A binder for this site on the BrnT family toxin from Brevundimonas faces a mixed chemical problem: aromatic and aliphatic side chains that favor burial lie beside acidic ones that need water or polar partners.

Target: MLISYDEQKRAETLEHRGLDFADAGEVLFSDEPLLEALDDRKEYGEQRWQTMGPFRGDIVMIVWTLRDGAHRIISMRKCNDREKGKYHATVDRSG

Starting antibody Fv: VH: EVQLVESGGGLVQPGGSLRLSCAASGFKRSEYETHWVRQAPGKGLEWVASILVRVDYKSYADSVKGRFTISADTSKNTAYLQMNSLRAEDTAVYYCARIEYSASPPPRLSEYWGQGTLVTVSS VL: DIQMTQSPSSLSASVGDRVTITCRASQSISDVLAWYQQKPGKAPKLLIYSASTLESGVPSRFSGSRSGTDFTLTISSLQPEDFATYYCQQLYSTPYTFGQGTKVEIK

Predicted complex (target, then binder):
């Protein structure tokens, strides 16, 4: 399975944030520059990653893990202005 | 046109080492996996190792853990399998396979295979 | 480890026959299963992923299905180019194990 998620969490996130976990592949599988880091804020019993990247004219943050043969989406949110600034500063540093 | 080319196979004595290479050309995706799959003469397919390149996530079959190391050099678009402490039962054709993910909804994958390189471990 | 029990190990069939090959997983693997075709001296070729999704360029006579831990590859009308060995592979958890293969031979 390429992308997987908890369906209840997907529906809640879509309702409250206007972001659908089913669309996460548009970011994770993009050829656009992505900023990624291991999500080590807490011991989760599995490795989690934070990926920041462009999504339909915005910059989003996706938390995900590798589980059960899939990129399992844990959360998806829009980045704030500081995070967007960090993203663009990092991407533009090579240009 | 996309192409995967394995190299580095050959004849080696037990306990020896080899490094296999999987050179990719014509590929543009930044999110991909490389898998090594082997096939002993007259036998079925056996998964050996994989790497999800962007996050450097590596996995190994139990039969090769501690002896084999998978790696990738994205600047050269090449994956490697370092094989140490080789045994007769490691004799096989070694294939590399590349799994790429499409960003277009719905998500899809494409899978590409090289033609294999023969490793013979014999006294 | 997840064992993939593939059956039959070989079969004989004629052009135009309907061919069915099964794999059973030793535990749940969801739909995270691939089917491959391999001809002598060649690399495997992906036919189906996610149990039922055809890879691009694969003829529609190939189909895959799942019932619990039982997975089926079907060739609705066997063609001369379909005589090969077929493998299933689970990609649910490492090690990503293959079935032992099914050799499809001309009758």
């Amino acid at each position: 399975m390429l992308i997987s998620y908890d369906e209840q969490k997907r529906a809640e996130t879509l309702e409250h944030r206007g972001l659908d976990f089913a669309d996460a592949g548009e970011v994770l599988f993009s050829d656009e520059p992505l900023l990624e880091a291991l999500d080590d804020r807490k011991e989760y019993g599995e490795q989690r990653w934070q990926t920041m990247g462009p999504f339909r004219g915005d910059i989003v943050m996706i938390v995900w893990t590798l589980r059960d043969g899939a990129h399992r989406i844990i959360s998806m949110r829009k980045c704030n202005d500081r995070e967007k600034g960090k993203y663009h500063a990092t991407v533009d540093r090579s240009g | 046109e996309v192409q995967l080319v394995e190299s580095g196979g050959g004849l080696v004595q037990p306990g020896g080492s080899l490094r296999l290479s999987c050179a990719a050309s014509g590929f543009k995706r930044s999110e991909y996996e490389t898998h090594w799959v082997r096939q002993a003469p007259g036998k079925g397919l056996e998964w050996v190792a994989s790497i999800l390149v962007r996050v450097d996530y590596k996995s190994y079959a139990d039969s090769v853990k501690g002896r084999f190391t998978i790696s990738a050099d994205t600047s050269k678009n090449t994956a490697y399998l370092q094989m140490n402490s080789l045994r007769a039962e490691d004799t096989a054709v070694y294939y590399c396979a590349r799994i790429e993910y499409s960003a277009s909804p719905p998500p899809r994958l494409s899978e590409y295979w090289g033609q294999g390189t023969l490793v013979t471990v014999s006294s | 480890d997840i064992q993939m029990t593939q059956s039959p190990s070989s079969l004989s069939a004629s052009v135009g026959d309907r061919v069915t090959i099964t794999c059973r997983a030793s535990q749940s693997i969801s739909d995270v299963l691939a089917w491959y075709q391999q001809k002598p001296g060649k690399a495997p070729k992906l036919l189906i992923y996610s149990a039922s999704t055809l890879e691009s360029g694969v003829p529609s006579r190939f189909s895959g299905s799942r019932s619990g831990t039982d997975f089926t590859l079907t060739i609705s009308s066997l063609q001369p180019e379909d005589f090969a060995t077929y493998y299933c592979q689970q990609l649910y958890s490492t090690p990503y194990t293959f079935g032992q293969g099914t050799k499809v031979e001309i009758k």

Numbering runs sequentially along each chain, and binder residues are marked heavy or light. All structures and binding effects here are computed estimates that await experimental testing. Each round modifies the reference, the best design so far.

Problem: How does heavy A103I change predicted binding?

Solution: It erodes it severely, leaving no reliable pose. The alanine in CDR-H3 sits against target E26 and F29, probably too snugly for a bulkier, branched side chain.

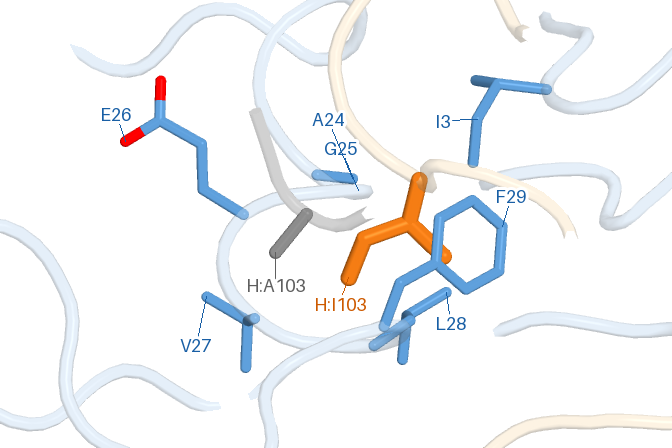
Heavy A103I overlaid on the reference pose near target E26 and F29, with the old side chain gray, the new orange and target residues blue. Only one of the repeated predictions is pictured each time, with dashes for its possible hydrogen bonds; the discussion ignores those that don't recur across predictions.

Problem: Does heavy S30K+R54Y make the modelled binder stick better?

Solution: No, far worse, and its placement becomes uncertain. Heavy S30 hydrogen-bonds to target S30 and D31. Heavy R54, in CDR-H2, bonds to the target L28 backbone and forms a salt bridge with E36. Tyrosine cannot supply that charge, a plausible cause, though both substitutions arrive together.

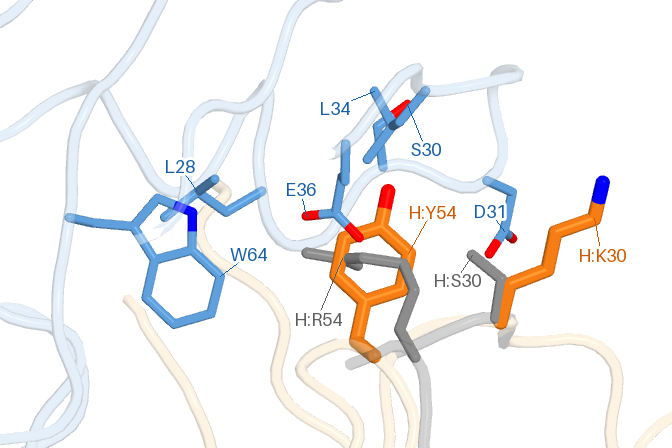
Heavy S30K+R54Y overlaid on the reference pose near target L28, D31 and E36.

Problem: Is heavy S30K+V55I predicted to be harmful or helpful?

Solution: Helpful, and it becomes the reference. In CDR-H1, lysine gives up serine's bond to target S30 but engages D31 more fully through packing and backbone hydrogen bonding. Isoleucine keeps valine's contacts with target W49 and W64 while offering more nonpolar surface. Either could account for the gain.

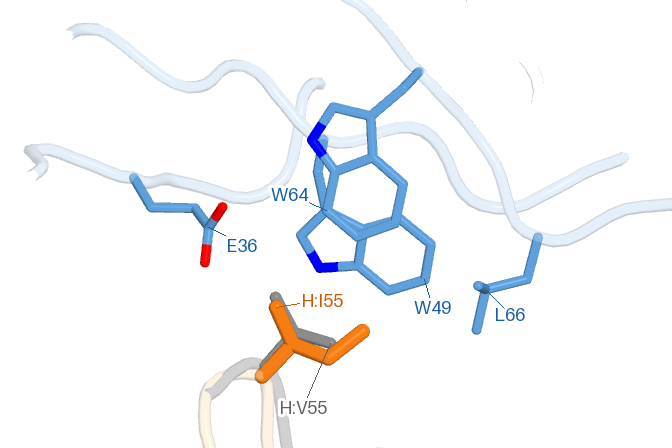
Heavy V55I beside target W49 and W64.

Problem: What does heavy R54A+I55V do to computed binding?

Solution: It weakens it greatly, and no dependable pose emerges. Alanine cannot reach target L28, L34 or E36 as arginine does. Since valine at heavy 55 is tolerated in the starting design, losing the arginine is the likelier cause.

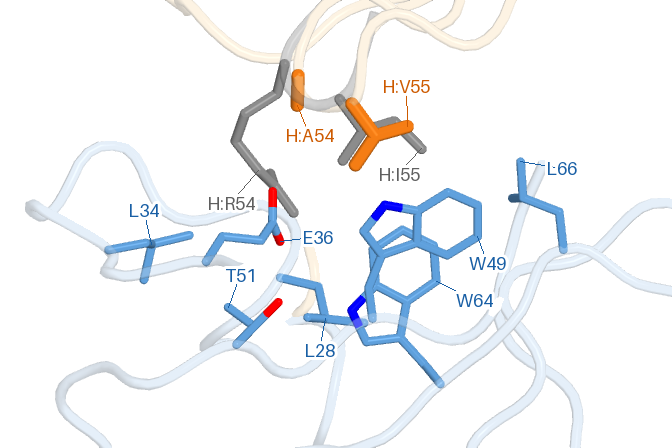
Heavy R54A+I55V overlaid on the reference pose near target L28, E36 and W49.

Problem: Would heavy L52W+S102A be expected to tighten the complex?

Solution: No, it makes binding worse. Tryptophan retains leucine's contact with target L66 and adds H71, while heavy 102 only grazes target F29 either way. Further contacts appear elsewhere, so the contacts do not explain the decline.

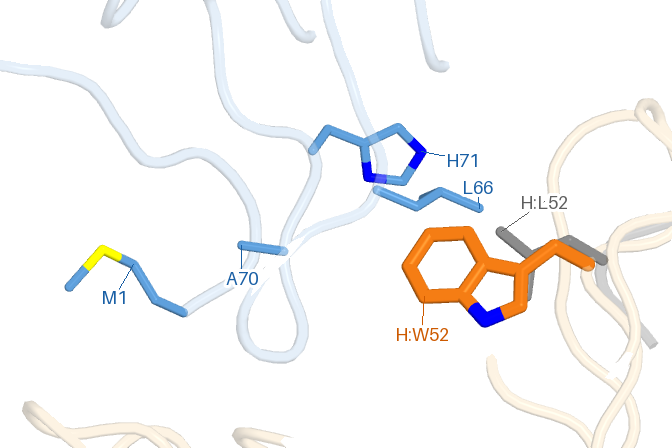
Heavy L52W beside target L66 and H71.

Problem: Does heavy E31L + light Y49V harm or help the modelled complex?

Solution: It harms it. Leucine rests on target F29, which glutamate only skims, but valine loses the framework tyrosine's faint touch on target L2. The cost cannot be assigned to either alone.

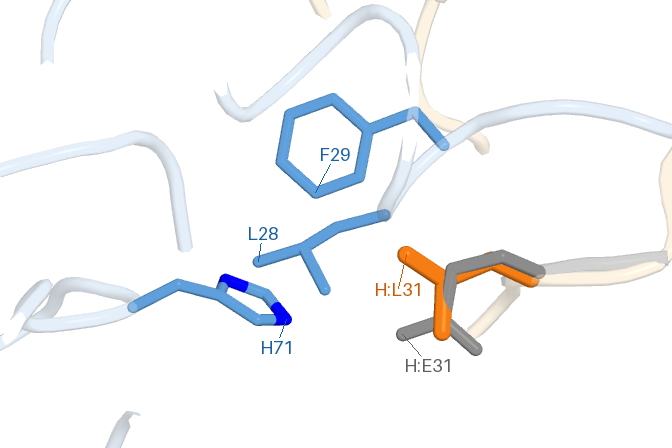
Heavy E31L beside target F29 and H71.

Problem: How does heavy L52I + light Y49R affect predicted binding?

Solution: It erodes it. Isoleucine meets target L66 just as leucine does, whereas arginine makes no lasting contact in place of the tyrosine near target L2.

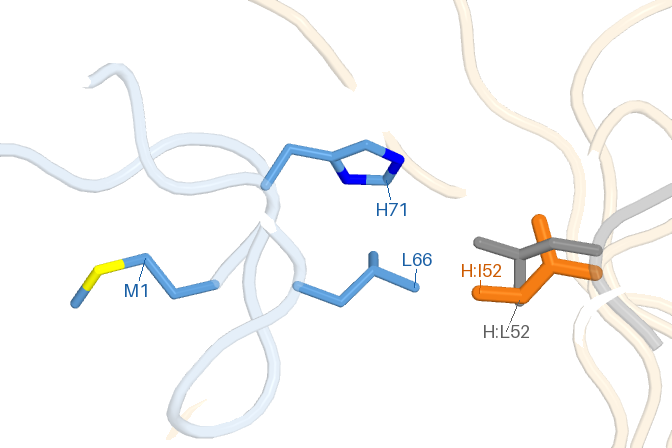
Heavy L52I beside target L66.

Problem: Does light Y49R alone improve computed binding?

Solution: No, binding worsens. The slight contact with target L2 disappears, and heavy R29 loses its backbone bond to target F29 and its packing on D31. With both valine and arginine appearing in poorer designs, the tyrosine may support the interface more than its marginal contact suggests.

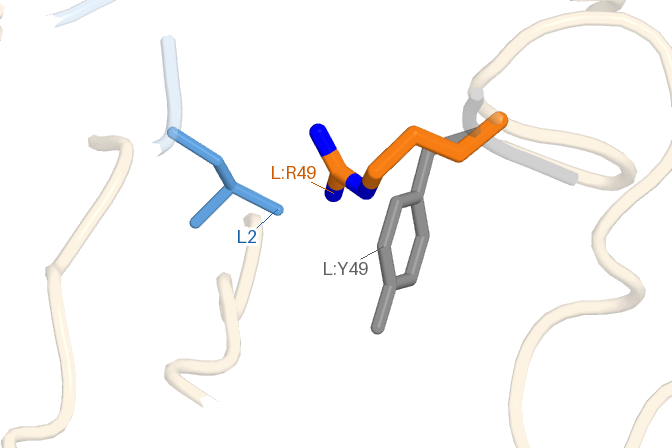
Light Y49R beside target L2.

Problem: Is heavy P105R+R108T expected to hurt or help?

Solution: It helps, and the pair is carried forward. Proline leans on target E26, whereas arginine reaches A22 and forms salt bridges with D20 and D23, despite the like charge of target R10 nearby. Heavy 108 only brushes target L2 before and after. The charge pairing is the probable benefit, although it is not tested alone.

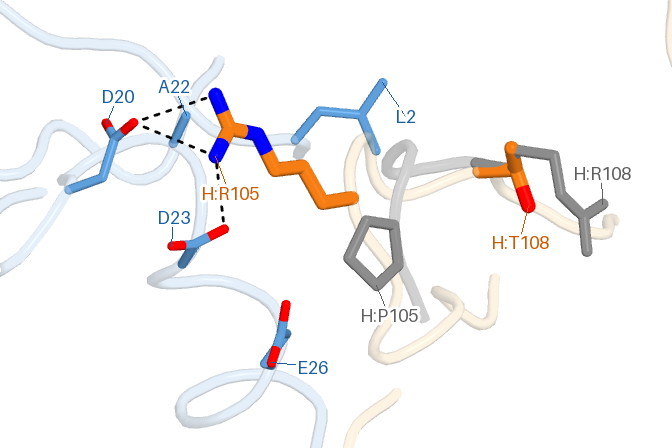
Heavy P105R+R108T near target L2, D20 and D23.

Problem: How does heavy E31Y alter modelled binding?

Solution: It boosts it, giving a new reference. Glutamate here contacts only target F29. Tyrosine lies against both F29 and H71 and hydrogen-bonds to the histidine, while heavy Y101 also gains contact with H71. A ring with a polar tip seems to suit these neighbors, outweighing some lost contact with target M1.

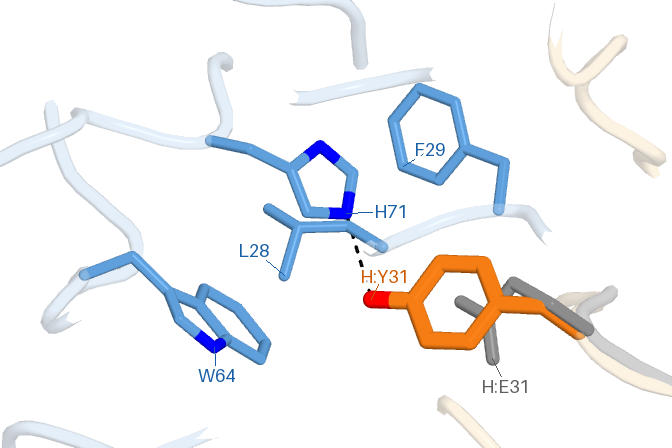
Heavy E31Y beside target F29 and H71.

Problem: Does heavy K30Y+I55T strengthen the predicted complex?

Solution: No, it weakens it. Tyrosine still touches target D31 but lacks the hydrogen bonds seen with lysine. Threonine stays against target W49 and W64, yet brings a hydroxyl to a largely nonpolar surface. Both may contribute.

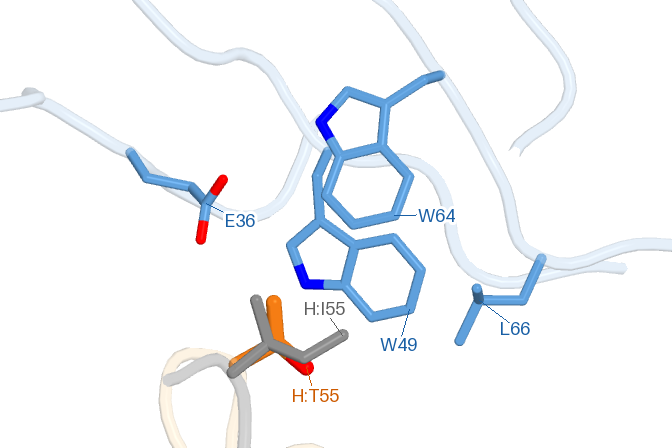
Heavy I55T beside target W49 and W64.

Problem: Is heavy Y101E+P107F harmful or helpful in the model?

Solution: Very harmful, with no trustworthy pose remaining. The tyrosine covers target M1, L2, F29 and H71 and bonds to the M1 backbone, while the proline lies on F29. Burying a charge there could be costly, as could replacing a compact, loop-stiffening proline with phenylalanine.

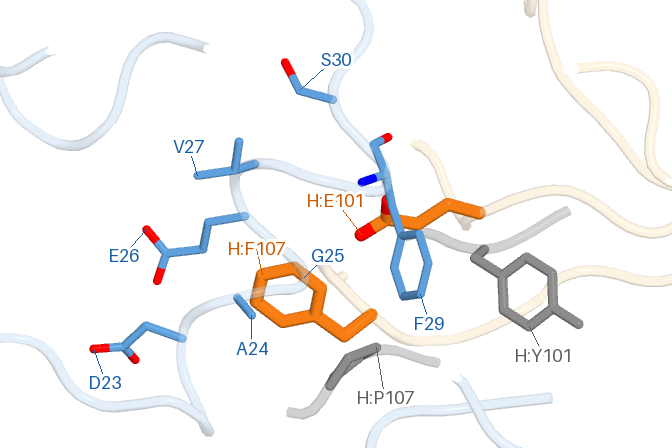
Heavy Y101E+P107F overlaid on the reference pose near target E26 and F29.

Problem: What effect does light L91Y have on predicted binding?

Solution: It leaves binding about as is, and the reference stands. Both side chains merely graze target G69, suggesting that this CDR-L3 position contributes little, although heavy I55 picks up contact with target E36.

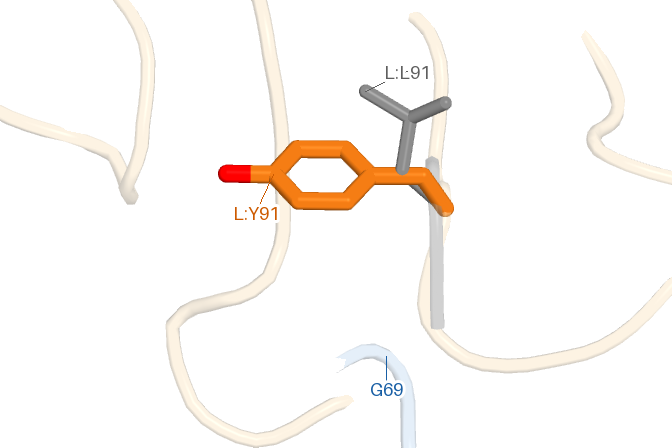
Light L91Y beside target G69.

Problem: Does heavy A103S give a better computed grip?

Solution: No, binding stays roughly where it is, and alanine is kept. Serine sits on target F29 just as alanine does. Set against the isoleucine result, this suggests that size matters more here than polarity.

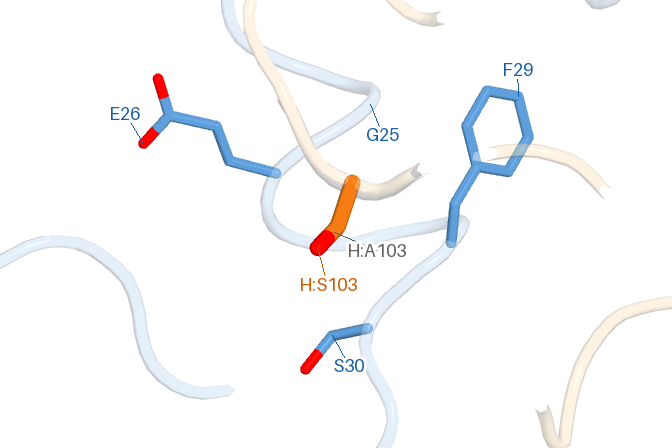
Heavy A103S beside target E26 and F29.

Problem: Is heavy Y31T+L109F predicted to help or harm?

Solution: It harms. Threonine keeps target F29 and bonds to the L28 backbone, but gives up H71. Phenylalanine settles on target L2, where leucine only brushes M1, and heavy R29 loses its bond to the target F29 backbone. Losing the tyrosine plausibly outweighs the new contacts, though the effects are not separated.

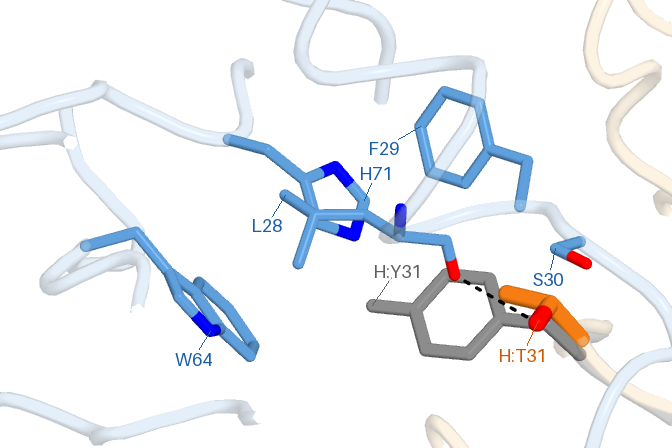
Heavy Y31T beside target L28, F29 and H71.

The best design overall carries heavy S30K+E31Y+V55I+P105R+R108T. It is predicted to bind far better than the start, with a confidently modelled interface.

Final design: VH: EVQLVESGGGLVQPGGSLRLSCAASGFKRKYYETHWVRQAPGKGLEWVASILVRIDYKSYADSVKGRFTISADTSKNTAYLQMNSLRAEDTAVYYCARIEYSASRPPTLSEYWGQGTLVTVSS VL: DIQMTQSPSSLSASVGDRVTITCRASQSISDVLAWYQQKPGKAPKLLIYSASTLESGVPSRFSGSRSGTDFTLTISSLQPEDFATYYCQQLYSTPYTFGQGTKVEIK

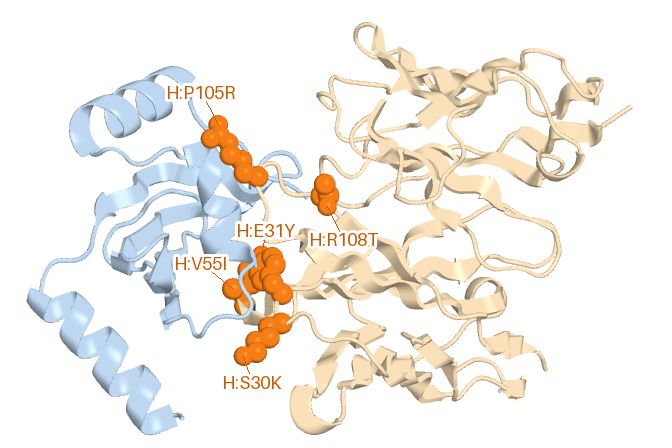
The final complex, with the target pale blue, the binder pale orange and side chains that differ from the start as orange spheres.

The predictions favor covering target F29 and H71 with tyrosines at heavy 31 and 101, flanked by a small residue at heavy 103 and proline at heavy 107. Around this core they favor basic residues facing the target's acids: heavy R29 and K30 at D31, heavy R54 at E36, and heavy R105 at D20 and D23. Target W49, W64 and L66 appear to suit moderate aliphatic side chains, heavy L52 and I55, alongside heavy Y57. Light Y49 meets target L2, and light Y92 hydrogen-bonds to target D68 and G69, though it is never varied.

The models argue most directly against isoleucine-like bulk at heavy 103 and against replacing light Y49. From paired substitutions, they also caution against removing heavy R54, making heavy 101 acidic, or enlarging heavy 52 or 107.